The starting design is a 90-residue minibinder that lays several strands and a loop against the helices of its target, a bacterial four helix bundle protein.

Target sequence: MFRFEELEIWKLSVSYANEMYKLAGAFPQKEMYALADQLRRAAVSISNNIAEGSGGTNKDFSNFLSMAVKSALETVNILYIAENQDYISKEIRLVHYEKAEEIIRKIRSFRNRLAANE

Starting binder sequence: EIIKVKVPGLKAAKGELLGSSQVVKVSPKLKVEVEADIADPNKLHVWVYQKVGGQEFLVAFAIVDRKKSEHEIKYKDRNGEKIKQILTLQ

Co-folded model of the target and the binder:
Amino acid sequence: MFRFEELEIWKLSVSYANEMYKLAGAFPQKEMYALADQLRRAAVSISNNIAEGSGGTNKDFSNFLSMAVKSALETVNILYIAENQDYISKEIRLVHYEKAEEIIRKIRSFRNRLAANE
Amino acid sequence: EIIKVKVPGLKAAKGELLGSSQVVKVSPKLKVEVEADIADPNKLHVWVYQKVGGQEFLVAFAIVDRKKSEHEIKYKDRNGEKIKQILTLQ
């Protein structure tokens, strides 16, 4: 079992990516290579950065975790756009907004613990 | 309307990236899918789609506690109608 497979932040980010794939699939066909594609790529990037960073030094991991936070923020921005276009409801956006906020908070907390152990 | 879900059939195995899912209602007008939360074994995800002209449109998403036997899912459908679905876990 790789180190990242045991991390709560990785498990949360994979669950979140699966949710983003389902949301992206509900966008109109015209968005298949646009907003939907951007959402899927940003969501996958969260867990990718956690997994890749876990294989390096704590400094490397901290840098990858910062990139994971940026990717999570990108998904939140895309969800607001999707709501404004009426692709998803405000209620759906709010539930996933809270998931993204939880993920970001936990990534930052984990990252702080890495810095404390330097 | 009451939608019944078999909770023992909905588990995310430890280490699996894809949670198990179950389509629990399909009719000419509605599709409801329930899946296990990968990160939290006490949660289920409920996806509600309205079917119009052979296309599926997401109208509701909810995270529900699998330890509660009944859940109320409220949403506005594509016609603007306020809908209440009762989800019963078995």
């Amino acid at each position: 079992m790789f180190r990242f497979e045991e991390l709560e932040i990785w498990k949360l980010s994979v669950s979140y990516a699966n949710e983003m794939y389902k949301l992206a699939g509900a966008f109109p066909q015209k968005e298949m290579y646009a907003l939907a594609d951007q959402l899927r790529r940003a969501a996958v990037s969260i867990s990718n950065n956690i997994a890749e960073g876990s294989g390096g030094t704590n400094k490397d991991f901290s840098n990858f975790l910062s990139m994971a936070v940026k990717s999570a923020l990108e998904t939140v921005n895309i969800l607001y756009i999707a709501e404004n276009q009426d692709y998803i409801s405000k209620e759906i956006r709010l539930v996933h907004y809270e998931k993204a906020e939880e993920i970001i908070r936990k990534i930052r907390s984990f990252r702080n613990r890495l810095a404390a152990n330097e | 309307e009451i939608i019944k879900v078999k909770v023992p059939g909905l588990k995310a195995a430890k280490g699996e990236l894809l949670g198990s899912s179950q389509v629990v209602k399909v009719s000419p007008k509605l599709k409801v899918e329930v899946e296990a939360d990968i990160a939290d074994p006490n949660k289920l995800h409920v996806w509600v789609y309205q079917k119009v002209g052979g296309q599926e449109f997401l109208v509701a998403f909810a995270i529900v506690d699998r330890k509660k036997s009944e859940h109320e899912i409220k949403y506005k459908d594509r016609n603007g109608e306020k809908i209440k679905q009762i989800l019963t876990l078995q």

The binder's loop residue Ile38 rests on target Ser15, Ala39 on target Lys11 and Leu12, and the strand residue Leu17 on target Trp10. Binder Glu33 and Glu35 form salt bridges with target Lys22. Binder His45 meets target Glu19, while Trp47 lies across target Glu19, Lys22 and Leu23. Further along, binder Leu58 sits against target Ala26 and Ile92, and Phe61 against target Val95 and His96.

All structures and outcomes here come from computation, not from an assay. Each round alters the parent sequence, meaning the best binder so far, and only a predicted improvement replaces it.

In which direction does p.Ile38Gln shift affinity for the target?

Result: Downward; affinity likely drops. In the parent sequence, this loop isoleucine leans on target Ser15. With the polar glutamine, the binder cannot be placed reliably, so a need for nonpolar contact here is only an inference.

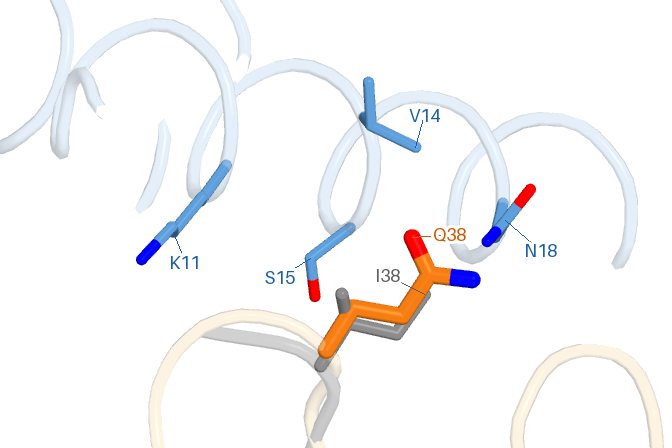
The site of p.Ile38Gln, with the old side chain in gray, the new one in orange, and target Lys11, Val14, Ser15 and Asn18 in blue. Here and below, any dashes link polar atoms that lie close in one sampled model; the text goes by what most predictions agree on, which may be fewer bonds.

Is p.Phe61Ile likely to strengthen binding?

Result: No, it probably weakens it. The phenylalanine on strand 6 lies against target Val95 and His96. A shorter, branched isoleucine may not reach them as well, though the variant's position on the target is too uncertain to confirm this.

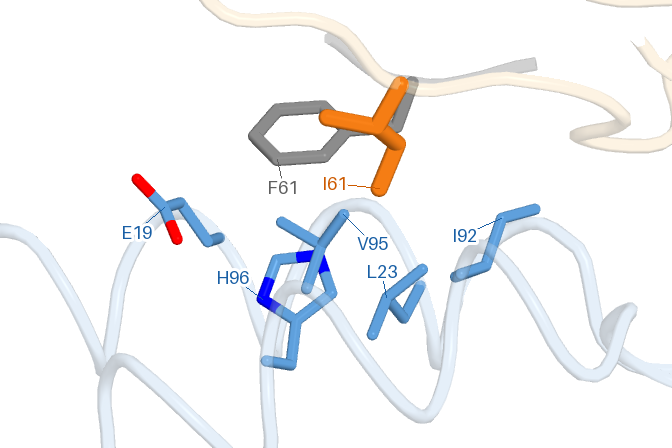
The change p.Phe61Ile near target Ile92, Val95 and His96.

Suppose p.Ile38Phe were present. Would the design become a poorer binder?

Result: No, it is predicted to be a far better one. Where isoleucine meets only target Ser15, the ring spreads over target Trp10, Lys11, Val14 and Ser15, plausibly burying more of the helix surface. Binder Asp37 gains a hydrogen bond to target Ser15 and binder Phe61 reaches target Glu19, while binder Leu17 leaves target Trp10. The change enters the parent sequence.

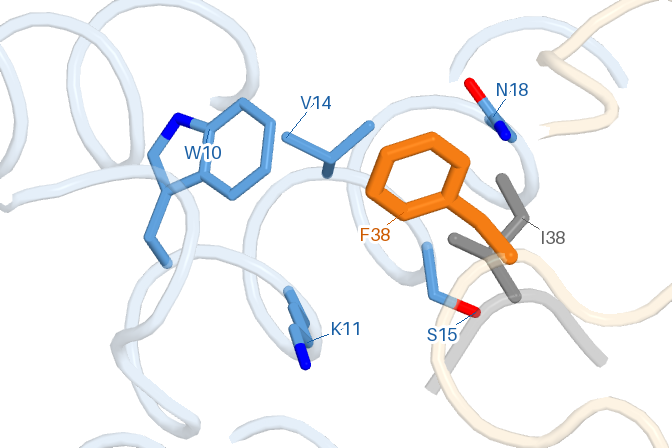
The change p.Ile38Phe beside target Trp10, Lys11, Val14 and Ser15.

Were the binder to carry p.Trp47His, how would it fare relative to the parent sequence?

Result: Likely far worse. The tryptophan on strand 5 covers target Glu19, Lys22, Leu23 and His96. Histidine keeps Lys22 but lets go of Leu23 and His96. Both it and binder His45 now hydrogen bond to target Glu19, which apparently cannot make up for losing the broad indole ring.

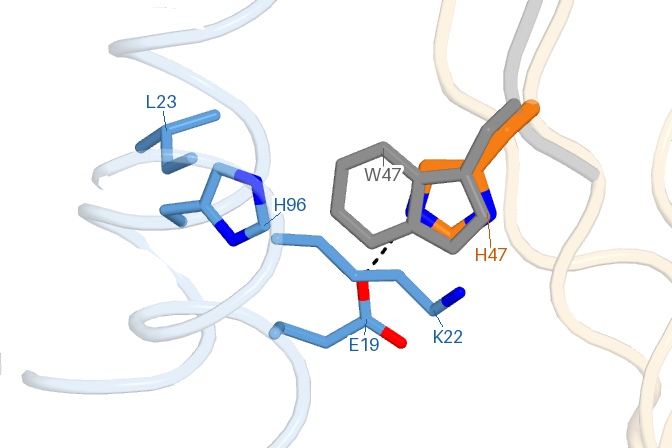
The change p.Trp47His with target Glu19, Lys22, Leu23 and His96.

Which way does p.Asp37His move affinity?

Result: Downward; affinity likely falls steeply. The loop aspartate's hydrogen bond to target Ser15 gives way to a glancing contact, suggesting that the short carboxylate suits this hydroxyl better than a ring does. A new hydrogen bond from binder Arg78 to the backbone of target Asp86 does not rescue the variant.

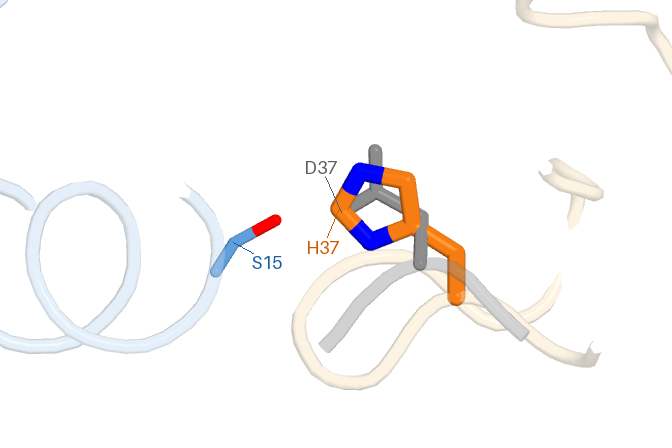
The change p.Asp37His next to target Ser15.

Should p.Phe38Met be expected to tighten binding?

Result: No, it probably weakens it greatly. Methionine retains target Lys11 and Ser15 but loses Trp10 and Val14. Binder Leu17 returns to target Trp10, while binder Asp37 loses its hydrogen bond and binder Phe61 its contact with target Glu19. A flexible nonpolar chain seems a poor substitute for the flat ring.

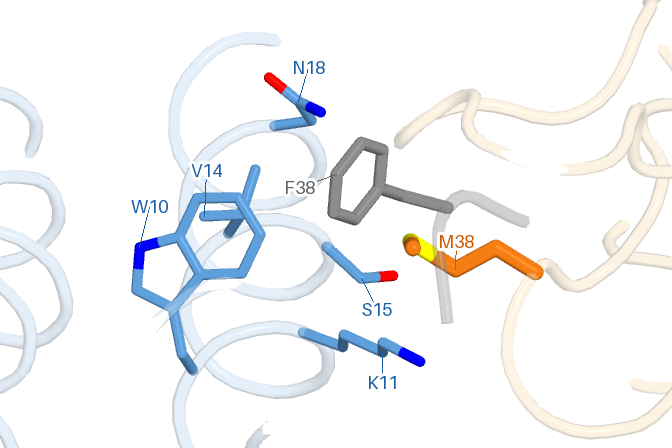
The change p.Phe38Met beside target Trp10, Lys11, Val14 and Ser15.

Suppose p.Glu1Met and p.Ile63Lys were both present. Would the binder be poorer?

Result: No, it is predicted to be better. Position 1 makes no lasting contact with the target before or after. On strand 6, lysine replaces an unengaged isoleucine and forms a salt bridge with target Glu19, though it also approaches the positive target Lys99, and binder Phe61 loses touch with Glu19. The bridge is a plausible cause, but neither change is tested alone. Both join the parent sequence.

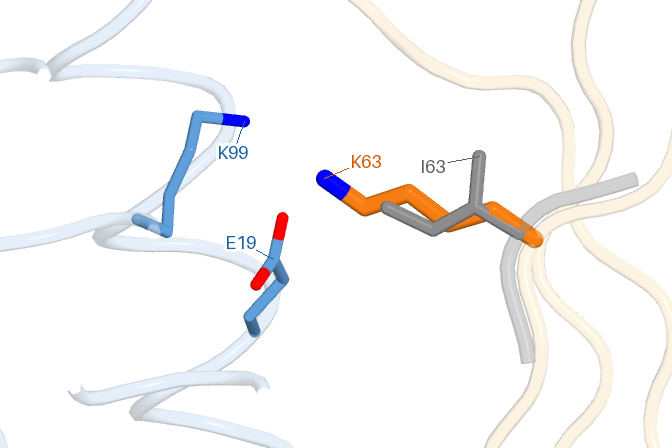
The change p.Ile63Lys with target Glu19 and Lys99.

How would a binder carrying p.Phe38Ile compare with the parent sequence?

Result: Likely far worse. The restored isoleucine contacts target Val14, Ser15 and Asn18 but gives up Trp10 and Lys11, and binder Glu35 gains a hydrogen bond to target Asn18. Like methionine, isoleucine misses target Trp10, which suggests that the ring's reach along this helix matters.

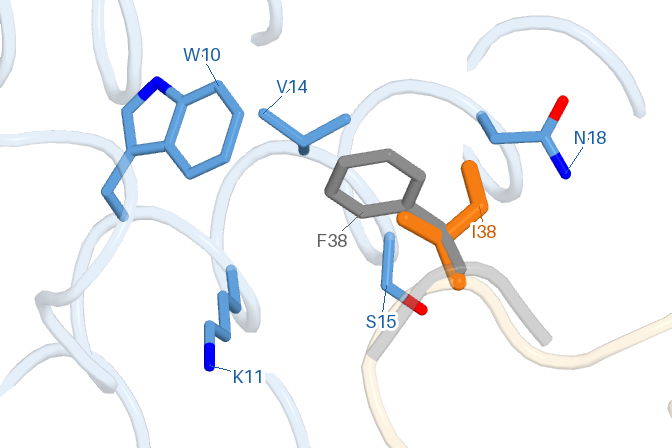
The change p.Phe38Ile near target Trp10, Lys11, Val14, Ser15 and Asn18.

In which direction does p.Lys14Ser shift affinity?

Result: Neither; affinity is likely about the same. This strand 2 position has no persistent contact with the target as lysine or as serine, so removing the charge presumably costs the interface little. The parent sequence keeps its lysine.

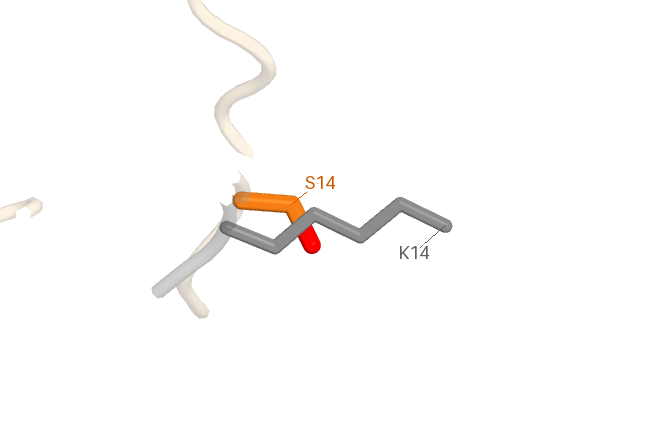
The change p.Lys14Ser, with no target residue near enough to show.

Is p.Glu35Tyr likely to strengthen binding?

Result: No, it probably weakens it a great deal. The glutamate on strand 4 forms a salt bridge with target Lys22. Tyrosine still lies against that lysine but offers no negative charge, so the lost pairing is the likely cause. Binder Asp37 also ends up near the similarly charged target Glu19.

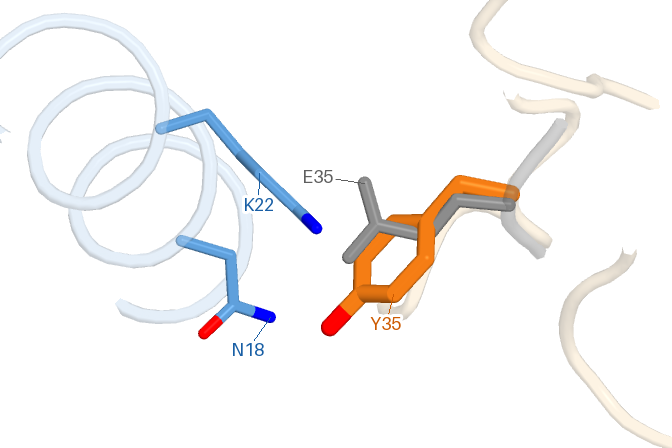
The change p.Glu35Tyr with target Asn18 and Lys22.

With p.Lys74Phe in place, would the design be a poorer binder?

Result: No, it is expected to be about as good as before. The lysine on strand 7 only grazes target Glu91, and phenylalanine finds no stable partner. There seems to be little to lose or gain here, and the change is not kept.

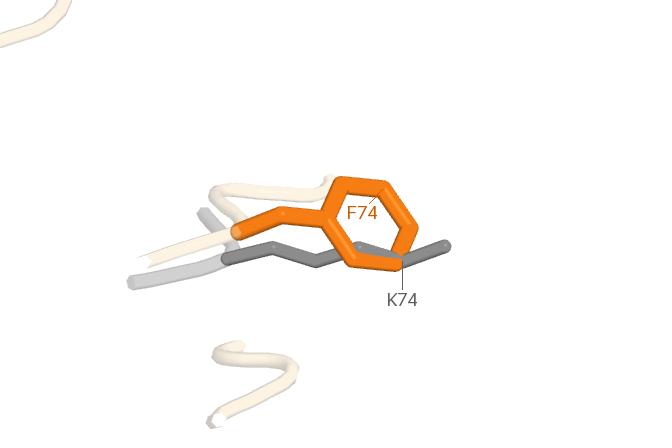
The change p.Lys74Phe, with no target residue close enough to draw.

Were the binder to carry p.Lys29Asp, how would it fare against the target?

Result: Likely on par with the parent sequence, which stays as it is. Neither side chain engages the target from this loop, which probably explains why even a charge reversal is tolerated.

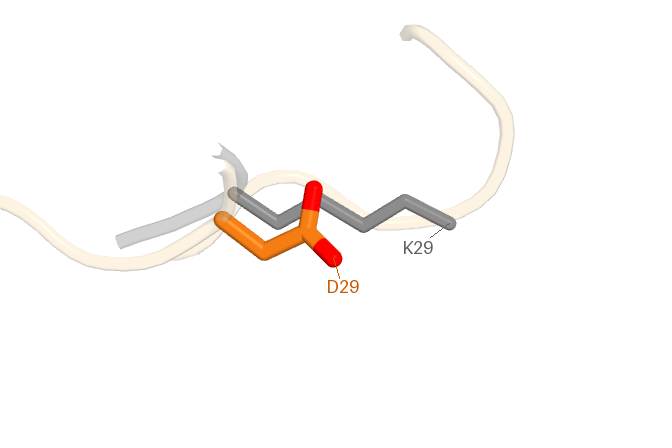
The change p.Lys29Asp, with no target residue in range.

Which way does p.Phe61Trp shift affinity?

Result: Downward; the predicted drop is large. Tryptophan meets target Val95 and His96 just as phenylalanine does, and binder Asp37 comes near the negative target Glu19. These contacts do not readily explain so large a loss. Since isoleucine also fares worse, the site may be selective for phenylalanine's size and shape.

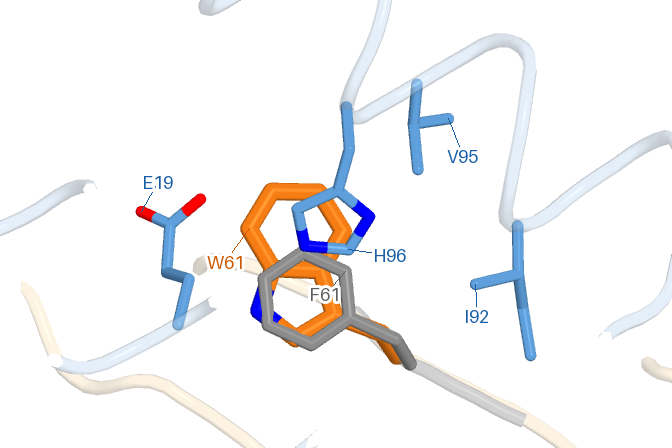
The change p.Phe61Trp near target Glu19, Ile92, Val95 and His96.

Should p.His45Asn be expected to strengthen binding?

Result: Yes, likely. The histidine on strand 5 presses against target Glu19, whereas the smaller asparagine only brushes it. This may leave more room around the salt bridge from binder Lys63, but the contacts give no clear reason. Binder Asp37 again approaches target Glu19, so that closeness of like charges need not spoil a design. The change is carried into the parent sequence.

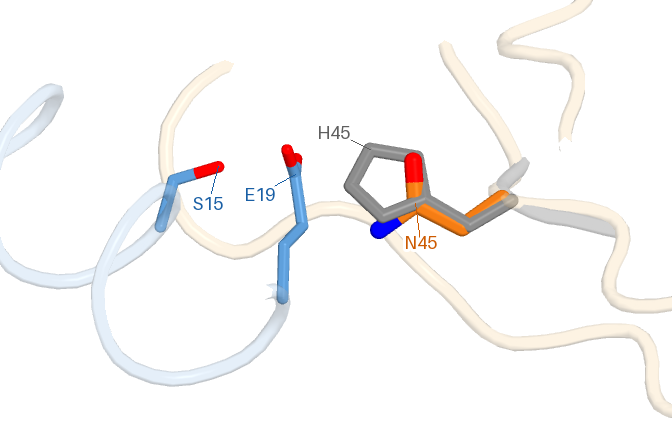
The change p.His45Asn with target Ser15 and Glu19.

Suppose p.Val59Glu were present. Would the binder become poorer?

Result: No, it is predicted to be about as good as before. Either side chain on strand 6 merely skims target Ile92. Binder Arg78 trades a salt bridge with target Asp86 for a hydrogen bond to the backbone of target Tyr87, with no evident net effect. Valine stays in the parent sequence.

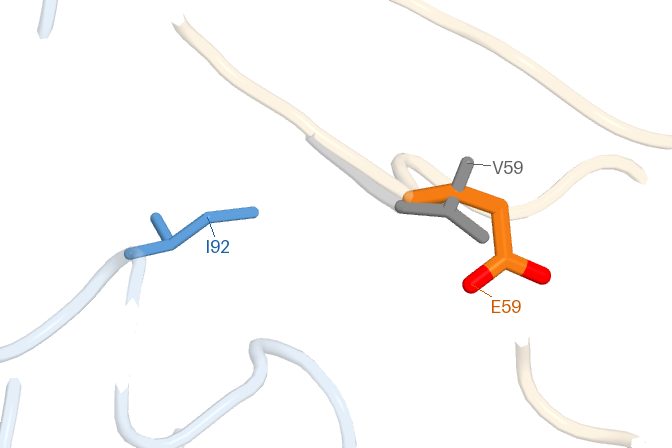
The change p.Val59Glu next to target Ile92.

How would a binder with p.Asp37Asn fare relative to the parent sequence?

Result: Likely worse. The neutral amide removes the like-charge pairing with target Glu19, but it also loses the hydrogen bond to target Ser15 and makes only faint contact with either. Taken with the histidine variant, this suggests that the bond is worth more than the repulsion costs.

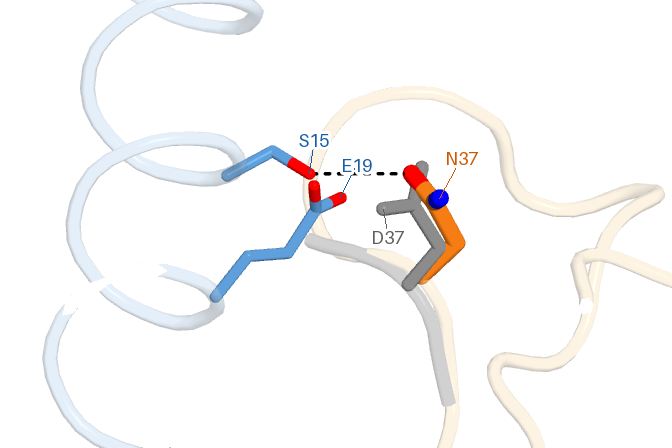
The change p.Asp37Asn with target Ser15 and Glu19.

In which direction do p.Ala39Ile and p.Trp47Gln together shift affinity?

Result: Downward; affinity likely drops sharply. The loop isoleucine keeps alanine's contacts with target Lys11 and Leu12 and adds Ser15. Glutamine abandons target Glu19, Leu23 and His96 and scarcely reaches Lys22. Binder Asp37 loses both its hydrogen bond to target Ser15 and its closeness to Glu19. New contacts from binder Gln55, Leu58 and Phe61 to target Pro28, Leu23 and Glu19, respectively, do not compensate. The earlier round at position 47 makes the missing tryptophan a suspect, but the effects of the two changes cannot be separated, and neither is kept.

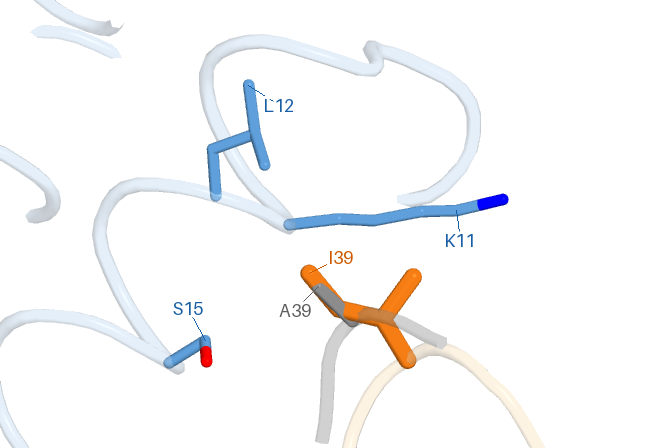
The change p.Ala39Ile beside target Lys11, Leu12 and Ser15.

The best design overall carries p.Glu1Met, p.Ile38Phe, p.His45Asn and p.Ile63Lys. It is predicted to bind far better than the start, and its interface is modelled with confidence.

Final binder sequence: MIIKVKVPGLKAAKGELLGSSQVVKVSPKLKVEVEADFADPNKLNVWVYQKVGGQEFLVAFAKVDRKKSEHEIKYKDRNGEKIKQILTLQ

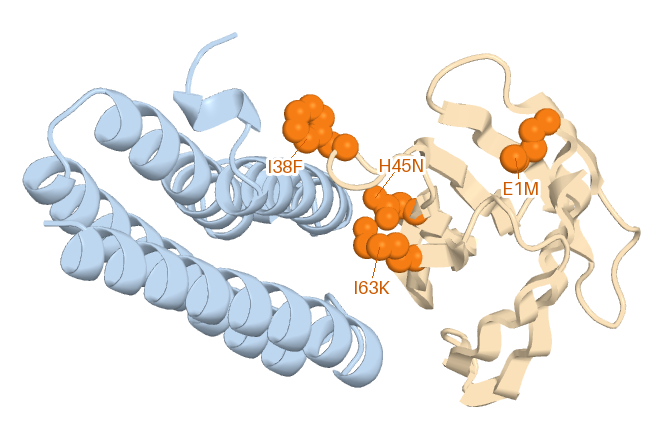
The whole final complex, with the target in pale blue, the binder in pale orange and the side chains that differ from the start as orange spheres.

What does this target want from a binder? The predictions favor aromatic side chains of particular sizes: Phe38 over target Trp10, Lys11, Val14 and Ser15; Trp47 across target Glu19, Lys22, Leu23 and His96; and Phe61 against target Val95 and His96. Around them, they favor Asp37 hydrogen bonded to target Ser15, Glu35 paired with target Lys22, and asparagine over histidine at binder position 45. Binder Lys63 opposite target Glu19 looks useful, although it is only tested together with p.Glu1Met. Binder Glu33, Ala39, Leu58 and Arg78 also contact the target, but no round isolates their worth.

The predictions argue against smaller or nonaromatic replacements at binder position 38, shrinking Trp47, putting isoleucine or tryptophan at 61, and giving up the carboxylates at 35 and 37. The changes tried at binder positions 14, 29, 59 and 74, at or beyond the edge of the interface, leave expected binding about where it is.